A phenylalanine on a helix of the target, with a valine one turn away, offers a binder a nonpolar surface to rest against. The target is a DUF6957 domain-containing protein from Pseudomonas, and the binder is a helical minibinder of 75 residues.

Target sequence: MCGFFTSAGVDFSNIVGRGGGEMDSPIDDGLVGDSGVALVGSKLPVEEALAAARTHFKWMPLCAVEEWVILDAIVTEQERANVAATGCEPTFLFAHKVVHDEQRRFEPGHWVRSSMCTTFKDGYLFATRNTVYVLLGPGHRKQSSVEAIFSIF

Starting binder: VLTEAEDARLTIAEQMILLQEMLGKFGSPGKLREILAAMSPEEYRRYERRMRNLRRLLRERDARDPEDARRAAAQ

That phenylalanine is the target's F150, and the valine is V146. At the start, the binder's second helix lies across both, while its fourth helix touches V146 and forms salt bridges with the target's E79 and E147. All structures and binding effects here are computed by a model, not measured. Each design is made from, and compared with, the best so far, called the working design.

## Design 1: S28G

What happens when S28G removes a side chain from the loop after the binder's second helix? Predicted affinity stays about the same, and the working design keeps serine. S28 rests against the target's F106, whereas glycine makes a backbone hydrogen bond with the target's W111. The binder's Q20 also gains a hydrogen bond to target R113, so gains and losses may cancel.

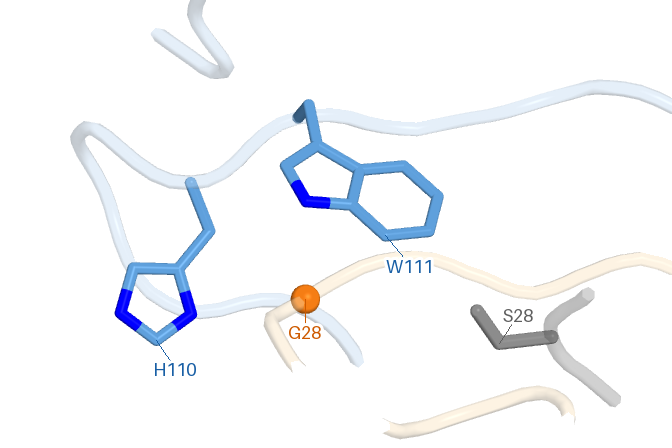
S28G near target H110 and W111, with the old binder overlaid on the new pose, the old residue gray, the new one orange and the target blue. Throughout, dashed lines are the polar contacts of just the one model drawn; only those that persist from model to model count as bonds in the text.

## Design 2: G30F

Does G30F, which adds an aromatic ring to the same loop, matter? By the model, binding is about as likely as before, so G30 stays. Glycine only grazes the target's W111, while phenylalanine lies against the target's F106 in a shifted pose. A new contact need not improve a design.

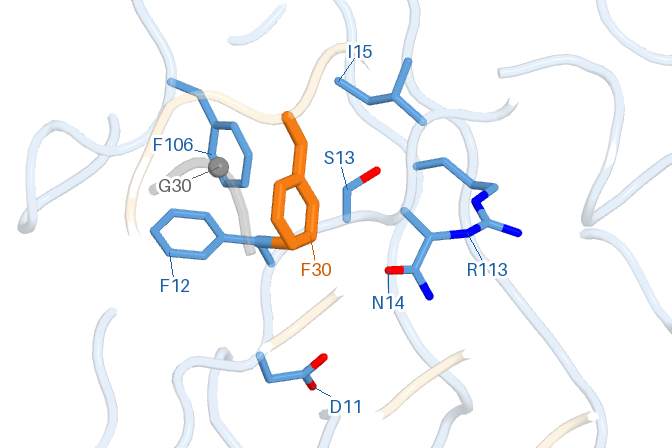
G30F with target residues including F12, F106 and R113.

## Design 3: R61V

How does R61V, in the binder's fourth helix, fare? It is predicted to bind worse and is dropped. Arginine touches the target's E79 and forms a salt bridge with it, which a short, uncharged valine cannot do. That loss is a plausible cause, though the model cannot place this variant reliably.

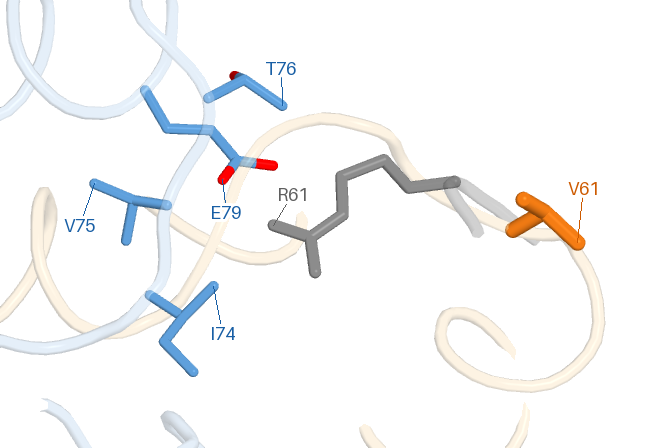
R61V laid onto the earlier pose, beside target I74, V75, T76 and E79.

## Design 4: Q20D

What does Q20D do in the binder's second helix? Predicted affinity increases greatly, and this becomes the working design. Like glutamine, aspartate touches the target's S115 and M116 and hydrogen bonds to the M116 backbone, so its own contacts do not explain the gain. The pose shifts, however: binder M16 reaches target V75, and binder Y47 hydrogen bonds to the backbone of target F150. The shorter side chain may let the helix settle more favorably.

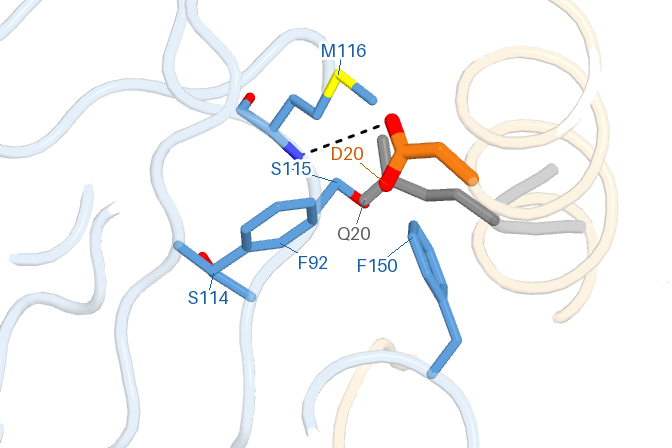
Q20D beside target F92, S114, S115, M116 and F150.

## Design 5: I12F

What follows when I12F enlarges a side chain in the second helix? The replacement is predicted to destabilize the complex severely, so I12 stays. Isoleucine touches the target's E79, and phenylalanine adds the target's V75 and V146. But the pose moves, and the binder's M16 loses target V75 and M116. The ring appears to gain its contacts at a neighbor's expense.

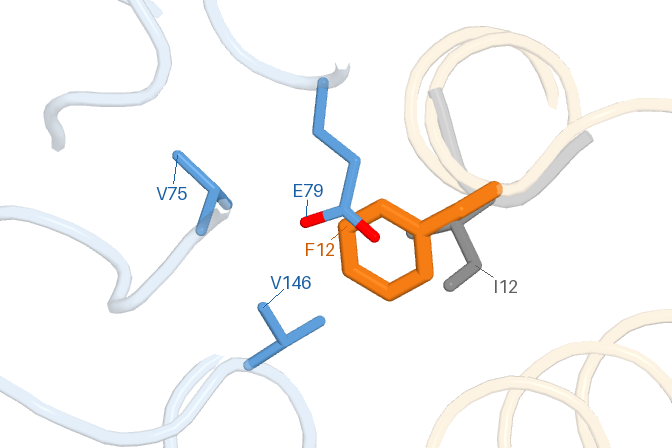
I12F with target V75, E79 and V146.

## Design 6: M16Y and Y47S

How do M16Y in the second helix and Y47S in the fourth act together? The pair is predicted to bind far worse, and neither is kept. In the working design, binder M16 nestles among target V75, M116, V146 and F150, while binder Y47 hydrogen bonds to the F150 backbone. The variant has no dependable pose. Tyrosine may suit that nonpolar hollow poorly, or serine may be too short to keep the bond, but the effects cannot be separated.

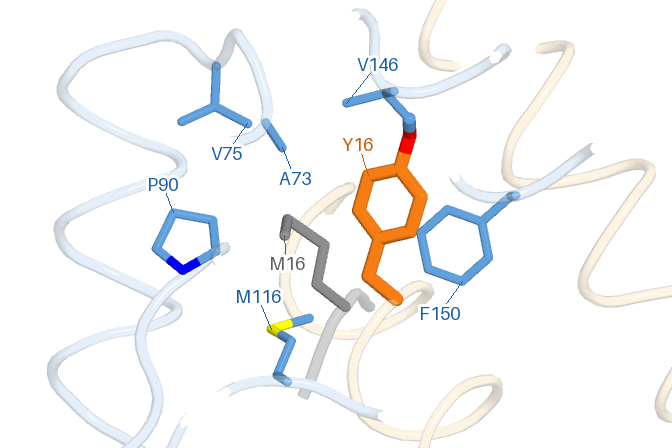
M16Y among target residues including V75, M116, V146 and F150.

## Design 7: D20E and R33M

What about D20E in the second helix with R33M in the third? By the model, this design is far less likely to bind, and it is set aside. Binder D20 hydrogen bonds to the backbone of target M116, whereas binder R33 only brushes target F153. The variant's placement is uncertain. Lengthening the closely engaged aspartate is the likelier cause, though D20E is not tested alone.

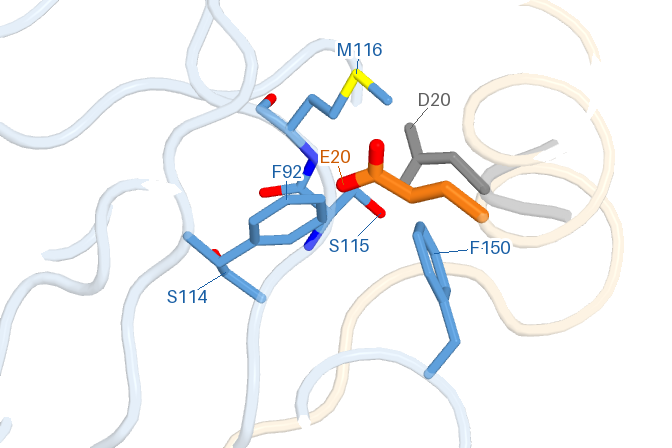
D20E laid onto the earlier pose, near target S114, S115 and M116.

## Design 8: K25E

What comes of K25E, a charge reversal in the loop after the second helix? It is predicted to stabilize the complex and joins Q20D in the working design. Lysine has no lasting partner on the target. Glutamate forms a salt bridge with the target's R105, fits against S114, and hydrogen bonds to S115, T128, T131 and Y133. A positive charge beside a cluster of hydroxyl groups is a natural setting for a carboxylate.

As the pose shifts, the backbones of binder G24 and F26 also bond to target R113, and F26 meets target W111. These gains apparently outweigh the loss of binder Y47's hydrogen bond and of binder R61's contact with target T76.

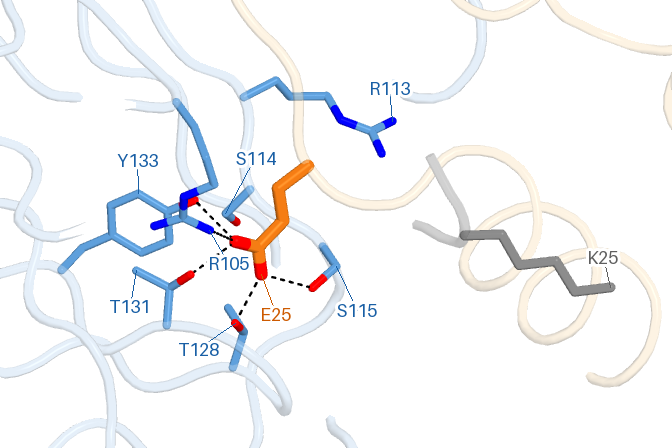
K25E with target R105, S115, T128, T131 and Y133, the old binder overlaid on the new pose.

## Design 9: A13L and L19I

How does the second helix take A13L together with L19I? Predicted affinity decreases sharply, and both are discarded. Binder position 13 trades the target's N82 for E79 and V83, while position 19 still touches target F150. The pose changes, separating binder I12 from target E79 and binder M16 from target V75. Either the larger leucine or isoleucine's branch near the backbone could be unseating the helix.

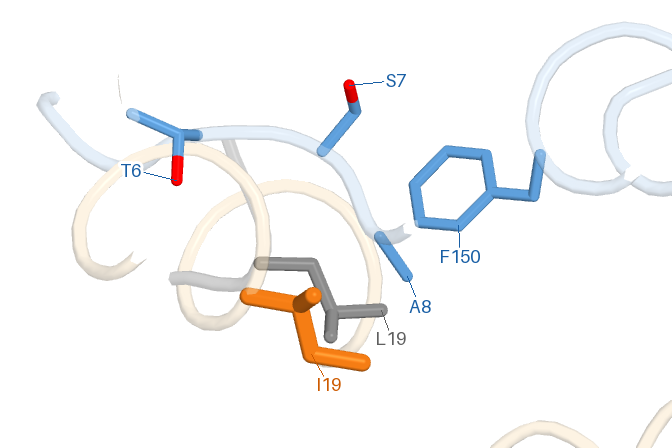
L19I beside target F150, T6, S7 and A8.

## Design 10: I17V and E25I

What is the effect of I17V in the second helix plus E25I in the loop? Together they are expected to hurt binding badly, and the working design stands. Valine preserves the contact with target T86. Isoleucine at binder position 25 touches target R105, F106 and S114, but cannot make glutamate's salt bridge or hydrogen bonds. That lost network is the probable cause, although I17V may contribute.

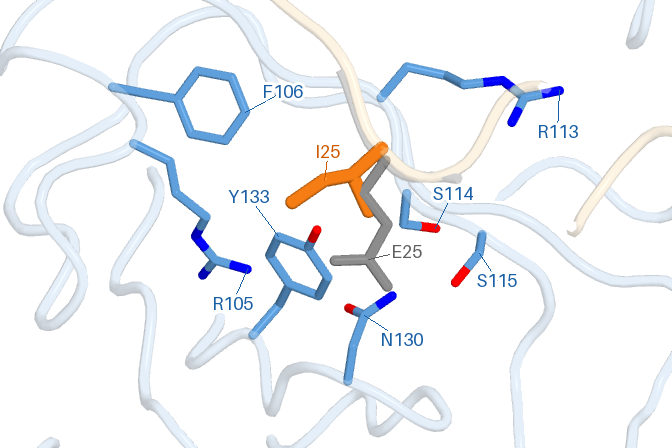
E25I among target residues including R105, F106, S114 and Y133.

## Design 11: G27Y

How does G27Y, in the binder's loop, compare? It is predicted to bind worse, so glycine remains. Both residues only skim the target's W111 and V112, but with tyrosine the binder's S28 loses its contact with target H110 and its backbone bond to W111. Glycine may allow a loop shape that tyrosine disfavors.

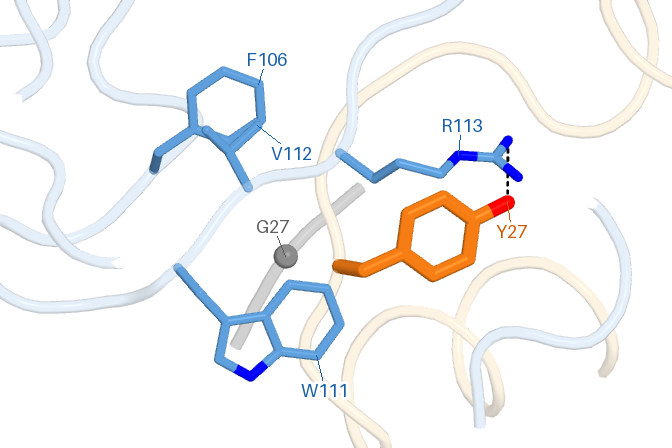
G27Y near target F106, W111, V112 and R113.

## Design 12: F26G

What if F26G takes the neighboring ring out of the loop? The replacement is predicted to destabilize the complex and is not kept. Phenylalanine lies against the target's W111, R113 and I152, while glycine retains only the backbone bond to R113. Binder G24 loses its own bond to R113, and binder E25 loses target R105 and T131, though it gains a bond to the S115 backbone. The ring seems to help hold the loop in position.

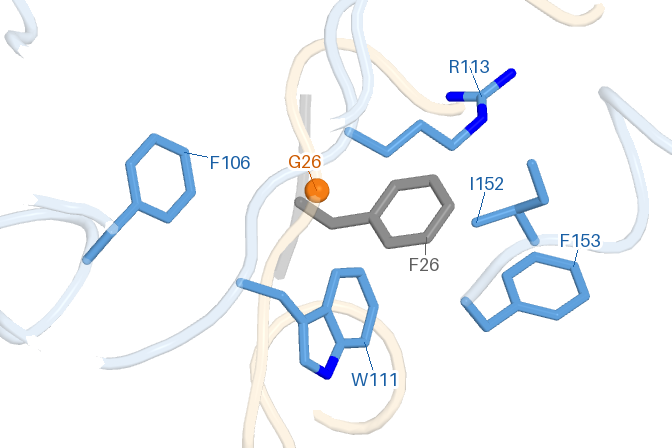
F26G with target F106, W111, R113, I152 and F153.

## Design 13: A73Y

Does A73Y, in the binder's fifth helix, make a difference? Predicted affinity is essentially unchanged, and alanine stays. Alanine touches target I74, and its backbone bonds to target Q143. Tyrosine keeps I74 and reaches target I27 but gives up the bond, perhaps an even exchange.

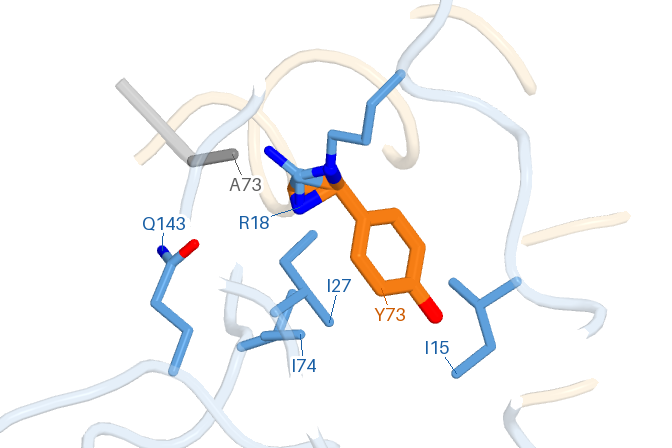
A73Y near target residues including I27, I74 and Q143.

## Design 14: R33E

What does the charge reversal R33E do in the third helix? The design is predicted to bind about equally well and is not adopted. Arginine scarcely reaches the target's F12, and glutamate finds no consistent partner. Charge probably matters little this far out on the rim.

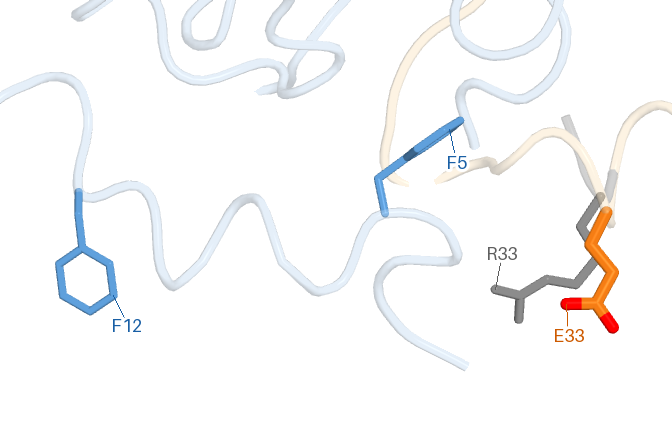
R33E with target F5 and F12.

## Design 15: M16W and Q75Y

How do M16W in the second helix and Q75Y at the binder's C terminus fare? The model makes binding far less likely, so neither is carried forward. Tryptophan keeps target V146 and F150 and adds F153, but loses V75 and M116. The pose shifts, and binder I17 leaves target T86. Binder position 75 loses only a glancing contact with target Q143, so the bulky tryptophan is the stronger suspect, without being isolated.

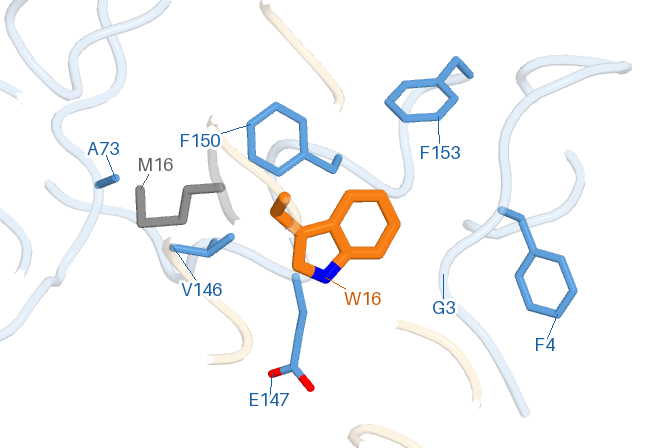
M16W among target residues including V146, F150 and F153.

## Design 16: R55D

What happens with R55D in the fourth helix? It is expected neither to help nor to hurt appreciably, and R55 stays. Arginine forms a salt bridge with the target's E147, which aspartate hardly reaches. The contacts do not explain why this bridge seems dispensable when replacing binder R61 carries a predicted cost.

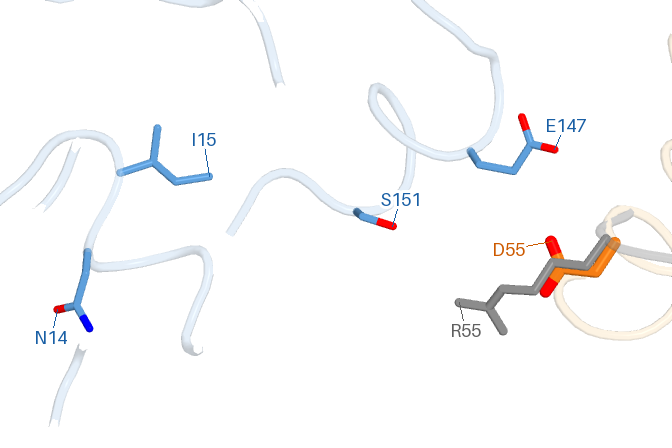
R55D beside target E147, S151, N14 and I15.

## Design 17: E48L

Does E48L, which removes a charge from the fourth helix, change anything? Predicted affinity holds roughly level, leaving the working design as it is. Glutamate makes only marginal contact with the target's M1, and leucine has no regular partner. Binder F26 picks up target F153, with no evident benefit.

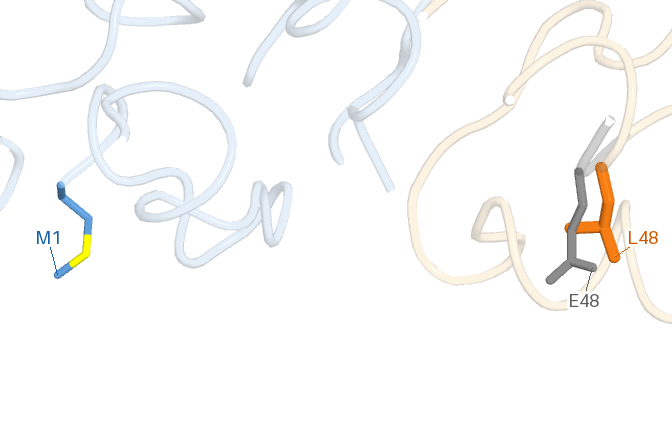
E48L with target M1.

## Design 18: L19Y

How does L19Y suit the second helix? It is predicted to bind far worse, and leucine is retained. Both side chains lean on the target's F150, and tyrosine even adds a hydrogen bond to its backbone. Yet binder M16 loses contact with target M116. The larger, more polar ring may disturb the nearby fit more than a hydrogen bond can repay.

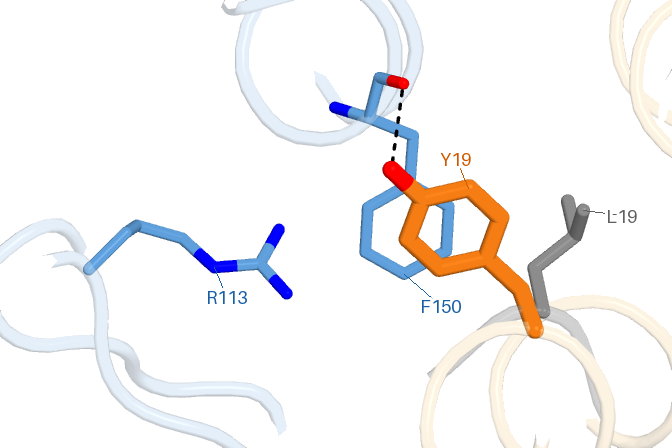
L19Y beside target R113 and F150.

## Design 19: K31Q and D68M

What do K31Q in the third helix and D68M in the fifth do together? Predicted affinity increases, and both enter the working design. Neither original residue engages the target steadily. Glutamine now hydrogen bonds to the backbone of target R105, while methionine lies along target I74, V75 and T76, a largely nonpolar stretch that should suit it better than aspartate.

In the shifted pose, binder F26 reaches target F153, and binder R71 touches target I74 and bonds to Q143. Both replacements add contacts, so neither can take sole credit.

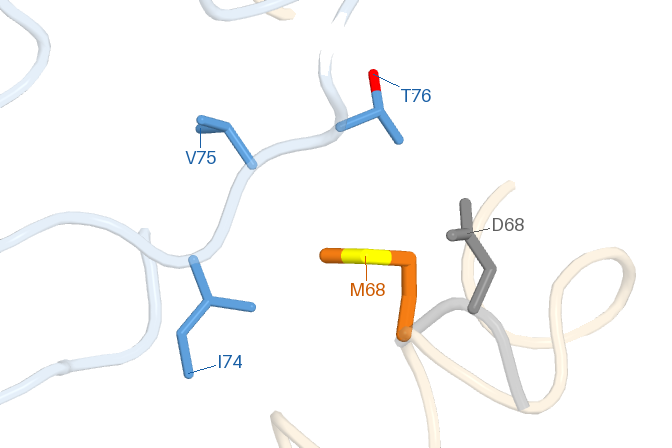
D68M with target I74, V75 and T76, the old binder overlaid on the new pose.

## What this target wants

Design 19 is the best overall. It carries Q20D, K25E, K31Q and D68M and is predicted to bind far better than the start.

Final binder: VLTEAEDARLTIAEQMILLDEMLGEFGSPGQLREILAAMSPEEYRRYERRMRNLRRLLRERDARDPEMARRAAAQ

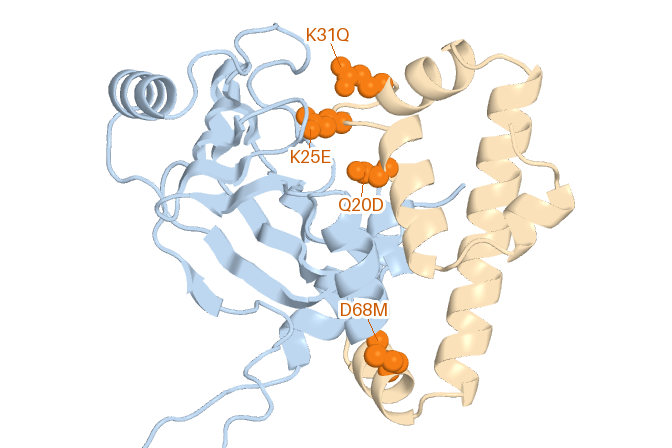
The whole final complex, with the target pale blue, the binder pale orange and side chains that differ from the start as orange spheres.

The predictions favor modestly sized nonpolar side chains along the binder's second helix. M16 sits among the target's V75, M116, V146 and F150, flanked on the binder by I12, A13, I17 and L19. At binder position 20, a short aspartate is preferred to glutamine against the backbone of target M116.

In the following loop, they favor glutamate at 25 for the target's R105 and nearby hydroxyl groups, phenylalanine at 26 against target W111 and R113, and glycine at 27. Arginine at binder position 61 is worth keeping opposite target E79. Glutamine at 31 and methionine at 68 are favored as a pair, extending the interface to the target's R105 backbone and its I74 to T76 loop.

The single replacements tried at binder positions 28, 30, 33, 48, 55 and 73 make little predicted difference. The predictions argue against stripping the loop of its carboxylate or ring, and against adding bulk to the second helix's contact face: every design with an aromatic residue at 12, 16 or 19, alone or with another replacement, is predicted to bind far worse.